# Fitting a nanobody to a DUF1828 domain

A glutamine sits among leucines on a helix of the DUF1828 domain-containing protein from Companilactobacillus mishanensis, offering hydrogen bonds on an otherwise oily stretch. This protein is our target, and the binder is a 112-residue nanobody. Nothing here comes from experiment: all structures and binding effects are computed.

Target sequence: MDEPEYLVFPFEIKDFGKIKMRLIRNKGMVTLSDEGKVQMYVKNNDISQSVISHFLEKYKVKQHGKELFVIVPENELKMAKDRLLQAILGILVN

Starting nanobody: EVQLVESGGGLVQAGGSLRLSCVASGIDISGDLMAWYRQPPGNERDWVATITDDIPIYADSVKGRFTVSRDNAKNTLYLQMNSLEPEDTATYYCWDNIDEIWGQGTLVTVSS

Predicted complex (target, then binder):
């Protein structure tokens, strides 16, 4: 099966849709990624990059291009998804 | 064992108020993203409110009427529901993001 693995959160934000995180497992590490969806929303809604930087720093979330992500050991997955989710919500609702 | 237990539901007249509680055991909910959901009879589960470390967030249908809060010392999430309407009739569930667990639900019935 080549189907990508996602975490889907059980709520929907107006004008954004459901929050999903791509989950990638590699050599005992996991990556959770928004696949650039937050930055797309930011562009369409004129949200300041300083707001984004604030929440990325607070929740220890990395950025590459448009992609927001965390990389952690597999045993830290539960905490990492919570950090990324809170960062995303902070950006979307601010 | 990790568990979320809701309470405080019941029958209330339209315009009334109820306060729901969700007591967590087996985990510390301080700083966790947690949420309230509701499932009206015969319908899908709908999001109601979320609490983060920073701010509460509400669905449009409850904004201004419902308040989510957390008491870390009691390891308890609350939902204060004011100005209740018959459309608020549902089973209310709490949810914790970290462990991805749901409570058993508490029934709220709002009569006209």
């Amino acid at each position: 099966m080549d189907e990508p693995e996602y975490l889907v959160f059980p709520f929907e934000i107006k004008d954004f849709g459901k929050i999903k995180m791509r989950l990638i497992r590699n050599k005992g590490m996991v990556t959770l990624s928004d696949e650039g969806k937050v930055q797309m929303y930011v562009k369409n809604n004129d949200i300041s990059q300083s707001v984004i930087s604030h929440f990325l720093e607070k929740y220890k979330v990395k950025q590459h291009g448009k992609e927001l992500f965390v990389i952690v050991p597999e045993n830290e997955l539960k905490m990492a998804k919570d950090r990324l989710l809170q960062a995303i919500l902070g950006i979307l609702v601010n | 064992e990790v568990q979320l237990v809701e309470s405080g539901g019941g029958l209330v007249q339209a315009g009334g108020s109820l306060r729901l509680s969700c007591v967590a055991s087996g985990i510390d909910i301080s700083g966790d993203l947690m949420a309230w959901y509701r499932q009206p009879p015969g319908n899908e589960r709908d999001w109601v409110a979320t609490i983060t470390d920073d701010i509460p967030i509400y669905a449009d249908s409850v904004k201004g009427r419902f308040t989510v809060s957390r008491d870390n010392a009691k390891n308890t999430l609350y939902l204060q529901m004011n100005s209740l309407e018959p459309e608020d009739t549902a089973t209310y569930y709490c949810w914790d993001n970290i462990d991805e667990i749901w409570g058993q639900g508490t029934l709220v019935t709002v009569s006209s």

Numbering runs sequentially along each chain, without an antibody scheme. The glutamine is the target's Gln86. The binder's CDR1 and CDR2 loops meet around it, CDR3 lies against the target's Lys78, Lys81 and Asp82, and the framework covers the target's Pro10 and Phe11. Each round changes the parent sequence, meaning the best design so far, and is judged against it.

## The loops along the Gln86 helix

Round 1 combines G31A, N97L and I98L, and the prediction is a large regression from the parent sequence. In the parent, the backbone of Gly31 hydrogen-bonds to the target's Gln86. Asn97 hydrogen-bonds to the target's Asp82, while Ile98 rests against that residue and Lys78. The variant cannot be placed on the target with confidence. Leucine cannot make asparagine's side-chain bond, but no single change can be blamed.

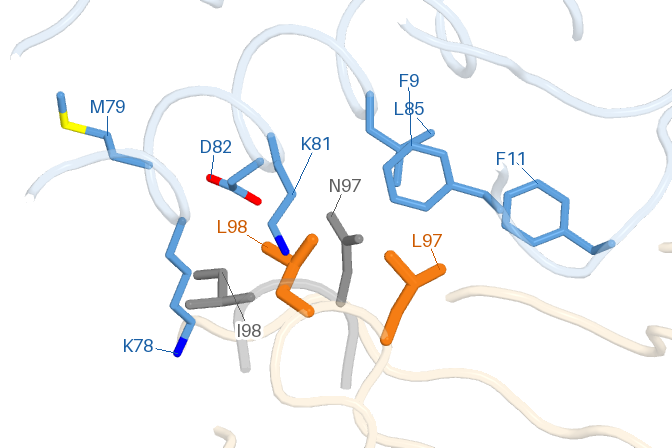
I98L and N97L near the target's Phe9, Lys78, Lys81 and Asp82, with old side chains in gray, new ones in orange and target residues in blue. Here and below, any dashes link polar atoms that lie close in one sampled model; the text follows the consensus of the predictions, so the two can differ.

Round 2 tries L33R, D53L and E100R, which together are predicted to reduce binding sharply. The parent's Leu33 lies against the target's Leu85, Gln86 and Leu89, the backbone of Asp53 bonds to Gln86, and Glu100 forms a salt bridge with the target's Lys81. No reliable pose emerges. One arginine on an oily patch and another facing a lysine are both plausible causes.

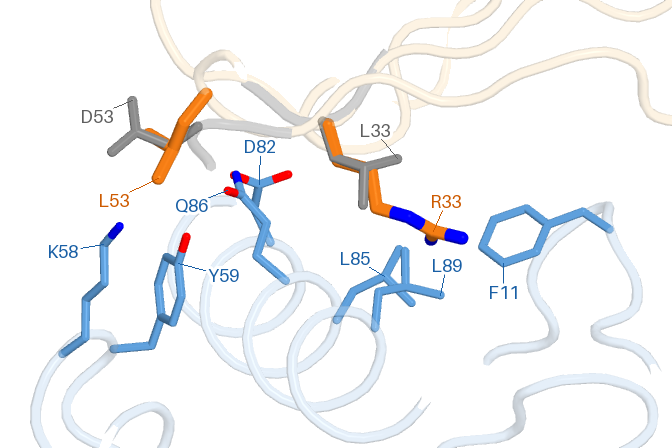
L33R and D53L, laid onto the parent's pose, with the target's Lys58, Tyr59, Leu85, Gln86 and Leu89.

Round 3 makes T50G, and the modelled nanobody binds the target far less readily. Thr50, in CDR2, only grazes the target's Leu89, yet with glycine there the complex becomes uncertain. So slight a contact does not explain the loss. Threonine favors extended strands and glycine is very flexible, so the change may loosen the loop's support.

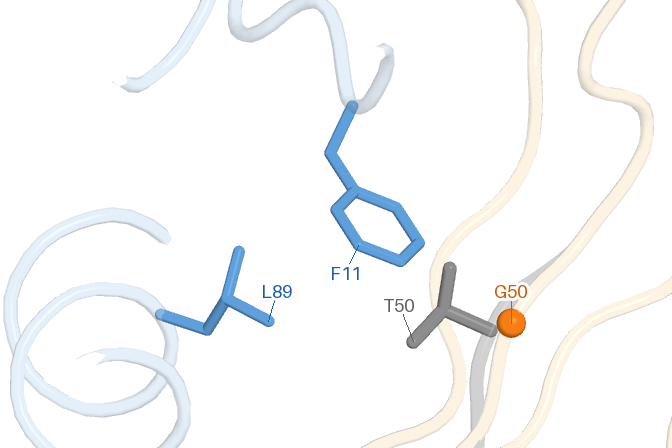
T50G beside the target's Phe11 and Leu89.

Round 4 tests L33W, a steep computed regression. Besides its nonpolar contacts, Leu33 makes a backbone hydrogen bond to the target's Asp82. Tryptophan is also hydrophobic, but it yields no dependable pose. Its double ring is probably too large for a position this close to the helix.

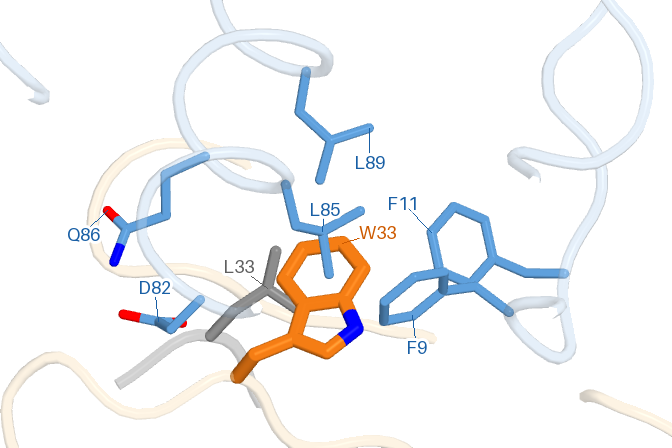
L33W among the target's Asp82, Leu85, Gln86 and Leu89.

Round 5 introduces D53N, which is expected to reduce binding. Asparagine keeps this position's backbone bond to the target's Gln86, while over in CDR3, Ile98 loses its backbone bond to the target's Lys81. The change removes a negative charge near the target's Lys58, but the local contacts offer no clear explanation. After these rounds the starting design is still the parent sequence.

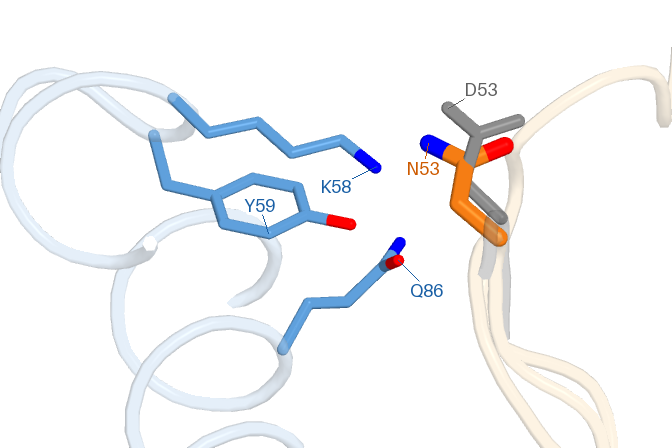
D53N with the target's Lys58, Tyr59 and Gln86.

## Around the target's Lys81 and Asp82

Round 6 makes I98V, and the nanobody is predicted to bind the target more readily. Valine keeps isoleucine's contacts with the target's Lys78 and Asp82 and the backbone bond to Lys81, and it adds contact with Met79. Both side chains branch near the backbone, but valine is one carbon smaller, which may let CDR3 settle more snugly. I98V joins the parent sequence.

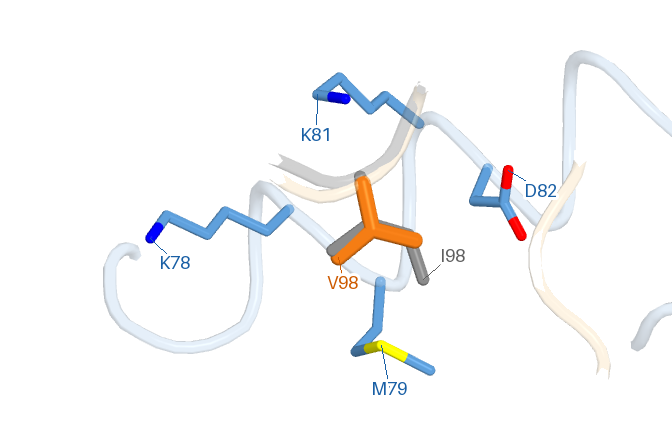
I98V against the target's Lys78, Met79, Lys81 and Asp82.

Round 7 tries E100H, modelled as a major regression. Glu100 both leans on the target's Lys81 and pairs with its charge. Histidine is mostly neutral, and the variant has no trustworthy placement. With the target's Lys78 also nearby, this spot seems to favor a negative side chain.

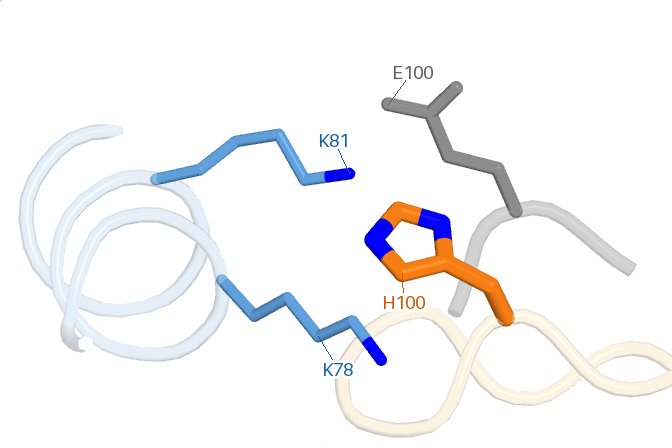
E100H near the target's Lys78 and Lys81.

Round 8 tests L33R alone, and the prediction is greatly reduced binding. In the current parent, Leu33 fits against the target's Leu85 and Gln86, with its backbone bonded to Asp82. Arginine might in principle pair with that aspartate, but no convincing complex forms in the model. Taken with tryptophan, this suggests a space suited to a medium-sized nonpolar side chain.

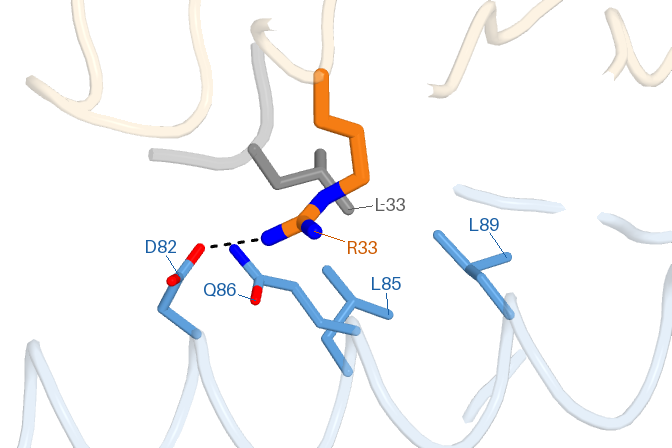
L33R with the target's Asp82, Leu85, Gln86 and Leu89.

Round 9 brings in N97I, and the computed design binds far less readily. Asn97 touches the target's Phe9 and, in this parent, hydrogen-bonds to both Lys81 and Asp82. Isoleucine could suit the aromatic neighbor, but its side chain has no polar group, and the pose becomes unreliable. The amide's bonds probably help to hold CDR3 in place.

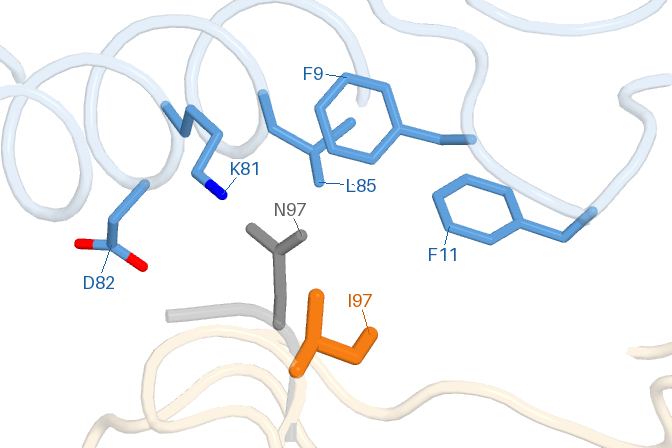
N97I beside the target's Phe9, Lys81, Asp82 and Leu85.

Round 10 makes V98N, a large predicted regression. Asparagine stays against the target's Lys78 but gives up valine's contacts with Met79 and Asp82 and the backbone bond to Lys81. Further off, the binder's Gly31 and Asp53 lose their bonds to the target's Gln86, and added contacts from Leu33 and the framework do not compensate. A polar residue here appears to shift the whole nanobody.

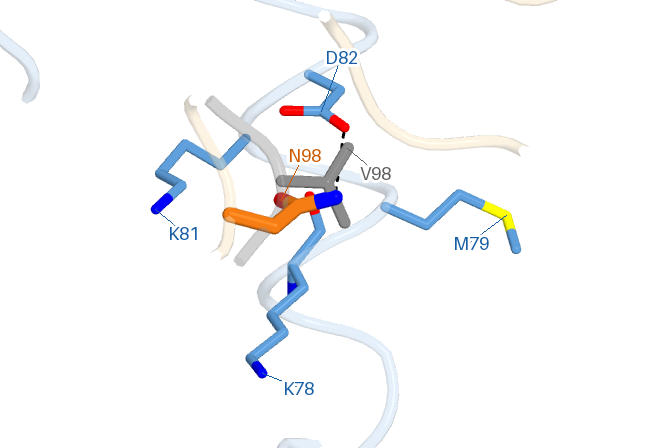
V98N with the target's Lys78, Met79, Lys81 and Asp82.

Round 11 combines N97Y, V98E and E100D, which are calculated to reduce binding severely. The changes replace Asn97's amide with a large ring, put an acid where Val98 meets the target's Asp82, and shorten the partner of the target's Lys81. With no credible pose, their effects cannot be separated. The parent sequence still carries only I98V.

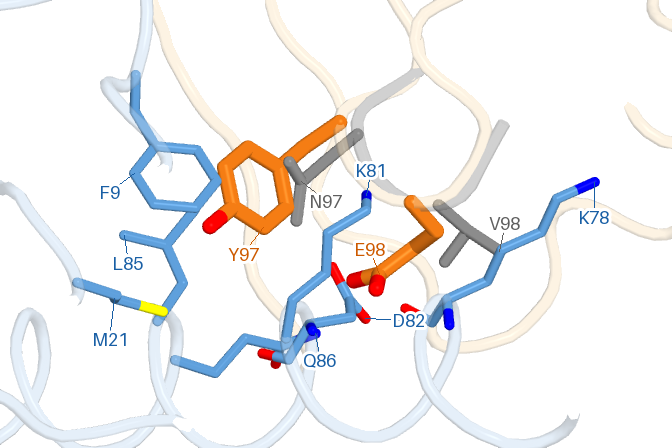
N97Y and V98E, laid onto the parent's pose, near the target's Phe9, Lys78, Lys81 and Asp82.

## The surface facing CDR1 and CDR2

Round 12 applies D32R, D53I and I55F, and the nanobody is expected to bind the target more readily. Asp32 sits close to the like-charged Asp82 of the target, and arginine removes that mismatch while only brushing the surface. Ile53 trades the salt bridge that Asp53 makes with the target's Lys58 in this parent for packing against Tyr59, keeping the backbone bond to Gln86. Ile55 has no steady contact, whereas the binder's new Phe55 spreads over the target's own Phe55, Leu89, Gly90 and Val93.

The binder's Asp54 also gains a hydrogen bond to the target's Tyr59, although Asn97 and Glu100 each lose some contact with the target's Lys81. Less repulsion and more buried nonpolar surface could both contribute, so the credit belongs to the set. All three changes enter the parent sequence.

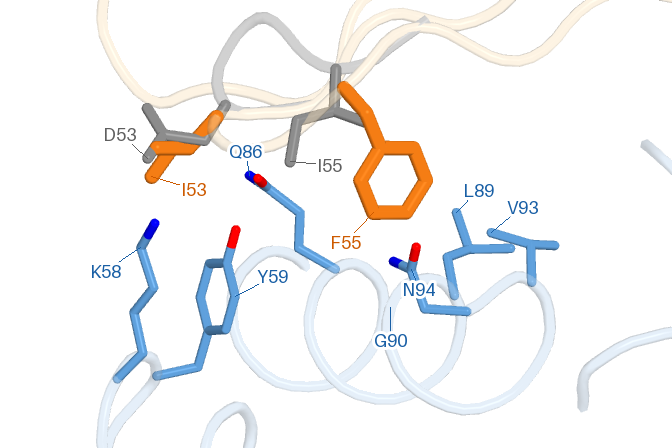
D53I and I55F with the target's Lys58, Tyr59, Gln86, Leu89, Gly90 and Val93.

Round 13 tries G31Y, R32H and L33F, a pronounced regression in the model. In the parent, this stretch of CDR1 lies close enough for its backbone to bond to the target's Gln86 and Asp82. With rings at all three positions, the binding mode is unresolved. Crowding would agree with the L33W result, though it cannot be assigned to one change.

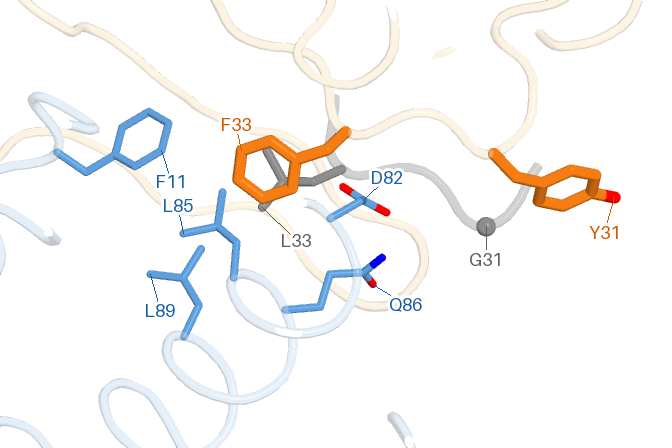
L33F and G31Y near the target's Asp82, Leu85, Gln86 and Leu89.

## The lysine-bearing edges of the site

Round 14 tests V98Y, which is predicted to reduce binding heavily. Tyrosine touches the same target residues as valine, Lys78, Met79 and Asp82, and keeps the backbone bond to Lys81. The framework even gains contact with the target's Phe11 and a salt bridge to its Lys14. The contacts do not account for the result, though the large ring may fit with strain.

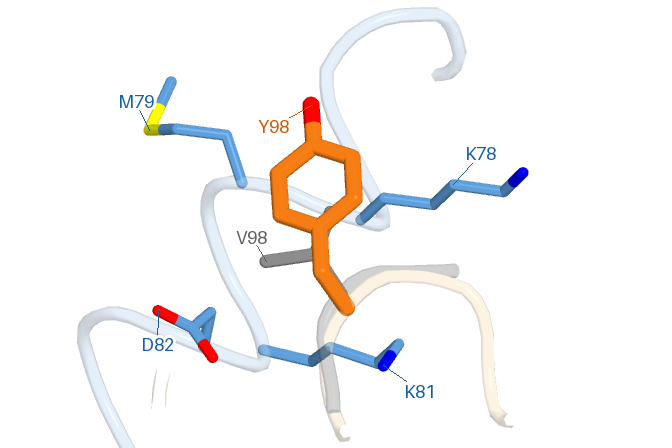
V98Y against the target's Lys78, Met79, Lys81 and Asp82.

Round 15 tests V98E alone, and the modelled design binds much less readily. Glutamate retains valine's contacts, and the binder's Tyr37, Asn97 and Trp102 gain packing, but the new acid lies close to the target's Asp82. Repulsion is a likely cost. Since asparagine and tyrosine also fare badly, the broader preference seems to be for a small nonpolar residue.

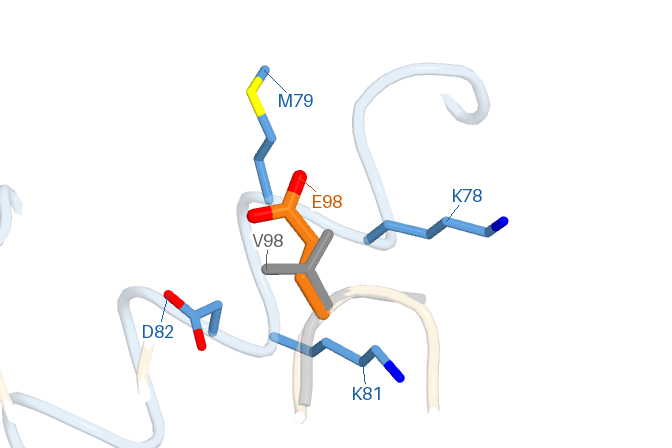
V98E with the target's Lys78, Met79, Lys81 and Asp82.

Round 16 makes D54A, a predicted regression from the parent sequence. Asp54 forms a salt bridge with the target's Lys58, hydrogen-bonds to its Tyr59 and rests against its Phe55. Alanine makes only faint contact with Lys58 and Tyr59. The carboxylate probably secures this edge of CDR2, and the parent keeps it.

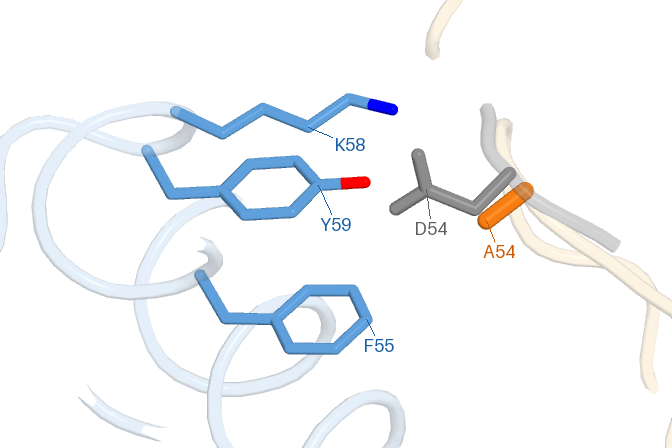
D54A near the target's Phe55, Lys58 and Tyr59.

Round 17 tries E100D alone, and it is predicted to enhance binding. Glu100 makes a salt bridge with the target's Lys81, while the shorter aspartate hardly reaches that lysine, so the contacts do not explain the gain. Read alongside E100H, the result suggests that negative charge in this region matters more than the direct bridge. The change is kept, even though it also appears in round 11's poorly faring combination.

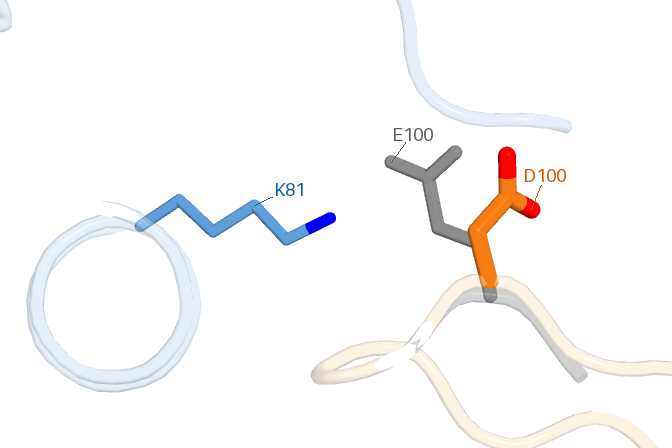
E100D beside the target's Lys81.

## The whole interface

The best design overall carries D32R, D53I, I55F, I98V and E100D. It is predicted to bind far better than the starting nanobody, and its interface is modelled with confidence.

Final nanobody: EVQLVESGGGLVQAGGSLRLSCVASGIDISGRLMAWYRQPPGNERDWVATITIDFPIYADSVKGRFTVSRDNAKNTLYLQMNSLEPEDTATYYCWDNVDDIWGQGTLVTVSS

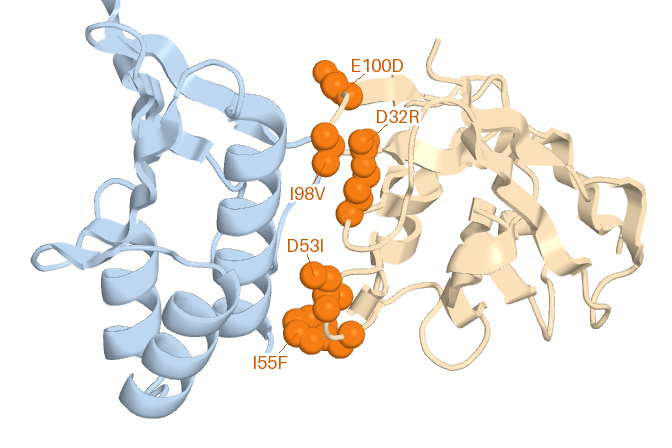
The final complex, with the target in pale blue, the binder in pale orange and the side chains that differ from the start as orange spheres.

The predictions favor a binder that lies close along the target's central helix. The backbones of binder positions 31 and 53 bond to the target's Gln86, that of 33 to Asp82, and those of 97 and 98 to Lys81. Here the preferred side chains are modest in size: leucine at 33, a hydrogen-bonding asparagine at 97 and a small nonpolar valine at 98. Threonine at 50 is favored over glycine despite its minimal contact.

On the CDR2 side, the binder's Ile53, Phe55 and Ile57 cover the target's Tyr59, Phe55, Leu89, Gly90 and Val93, although Ile53 and Phe55 are supported only as a set with Arg32. The framework's Tyr37 and Trp47, with Trp95 of CDR3, cover the target's Pro10 and Phe11. Acids suit the edges: binder Asp54 pairs with the target's Lys58, Asp99 pairs with Lys78, and Asp100 sits near Lys81.

The predictions argue against very bulky or positively charged residues at binder position 33, against polar, acidic or aromatic residues at 98, and against losing the amide at 97 or the negative charge at 54 or 100.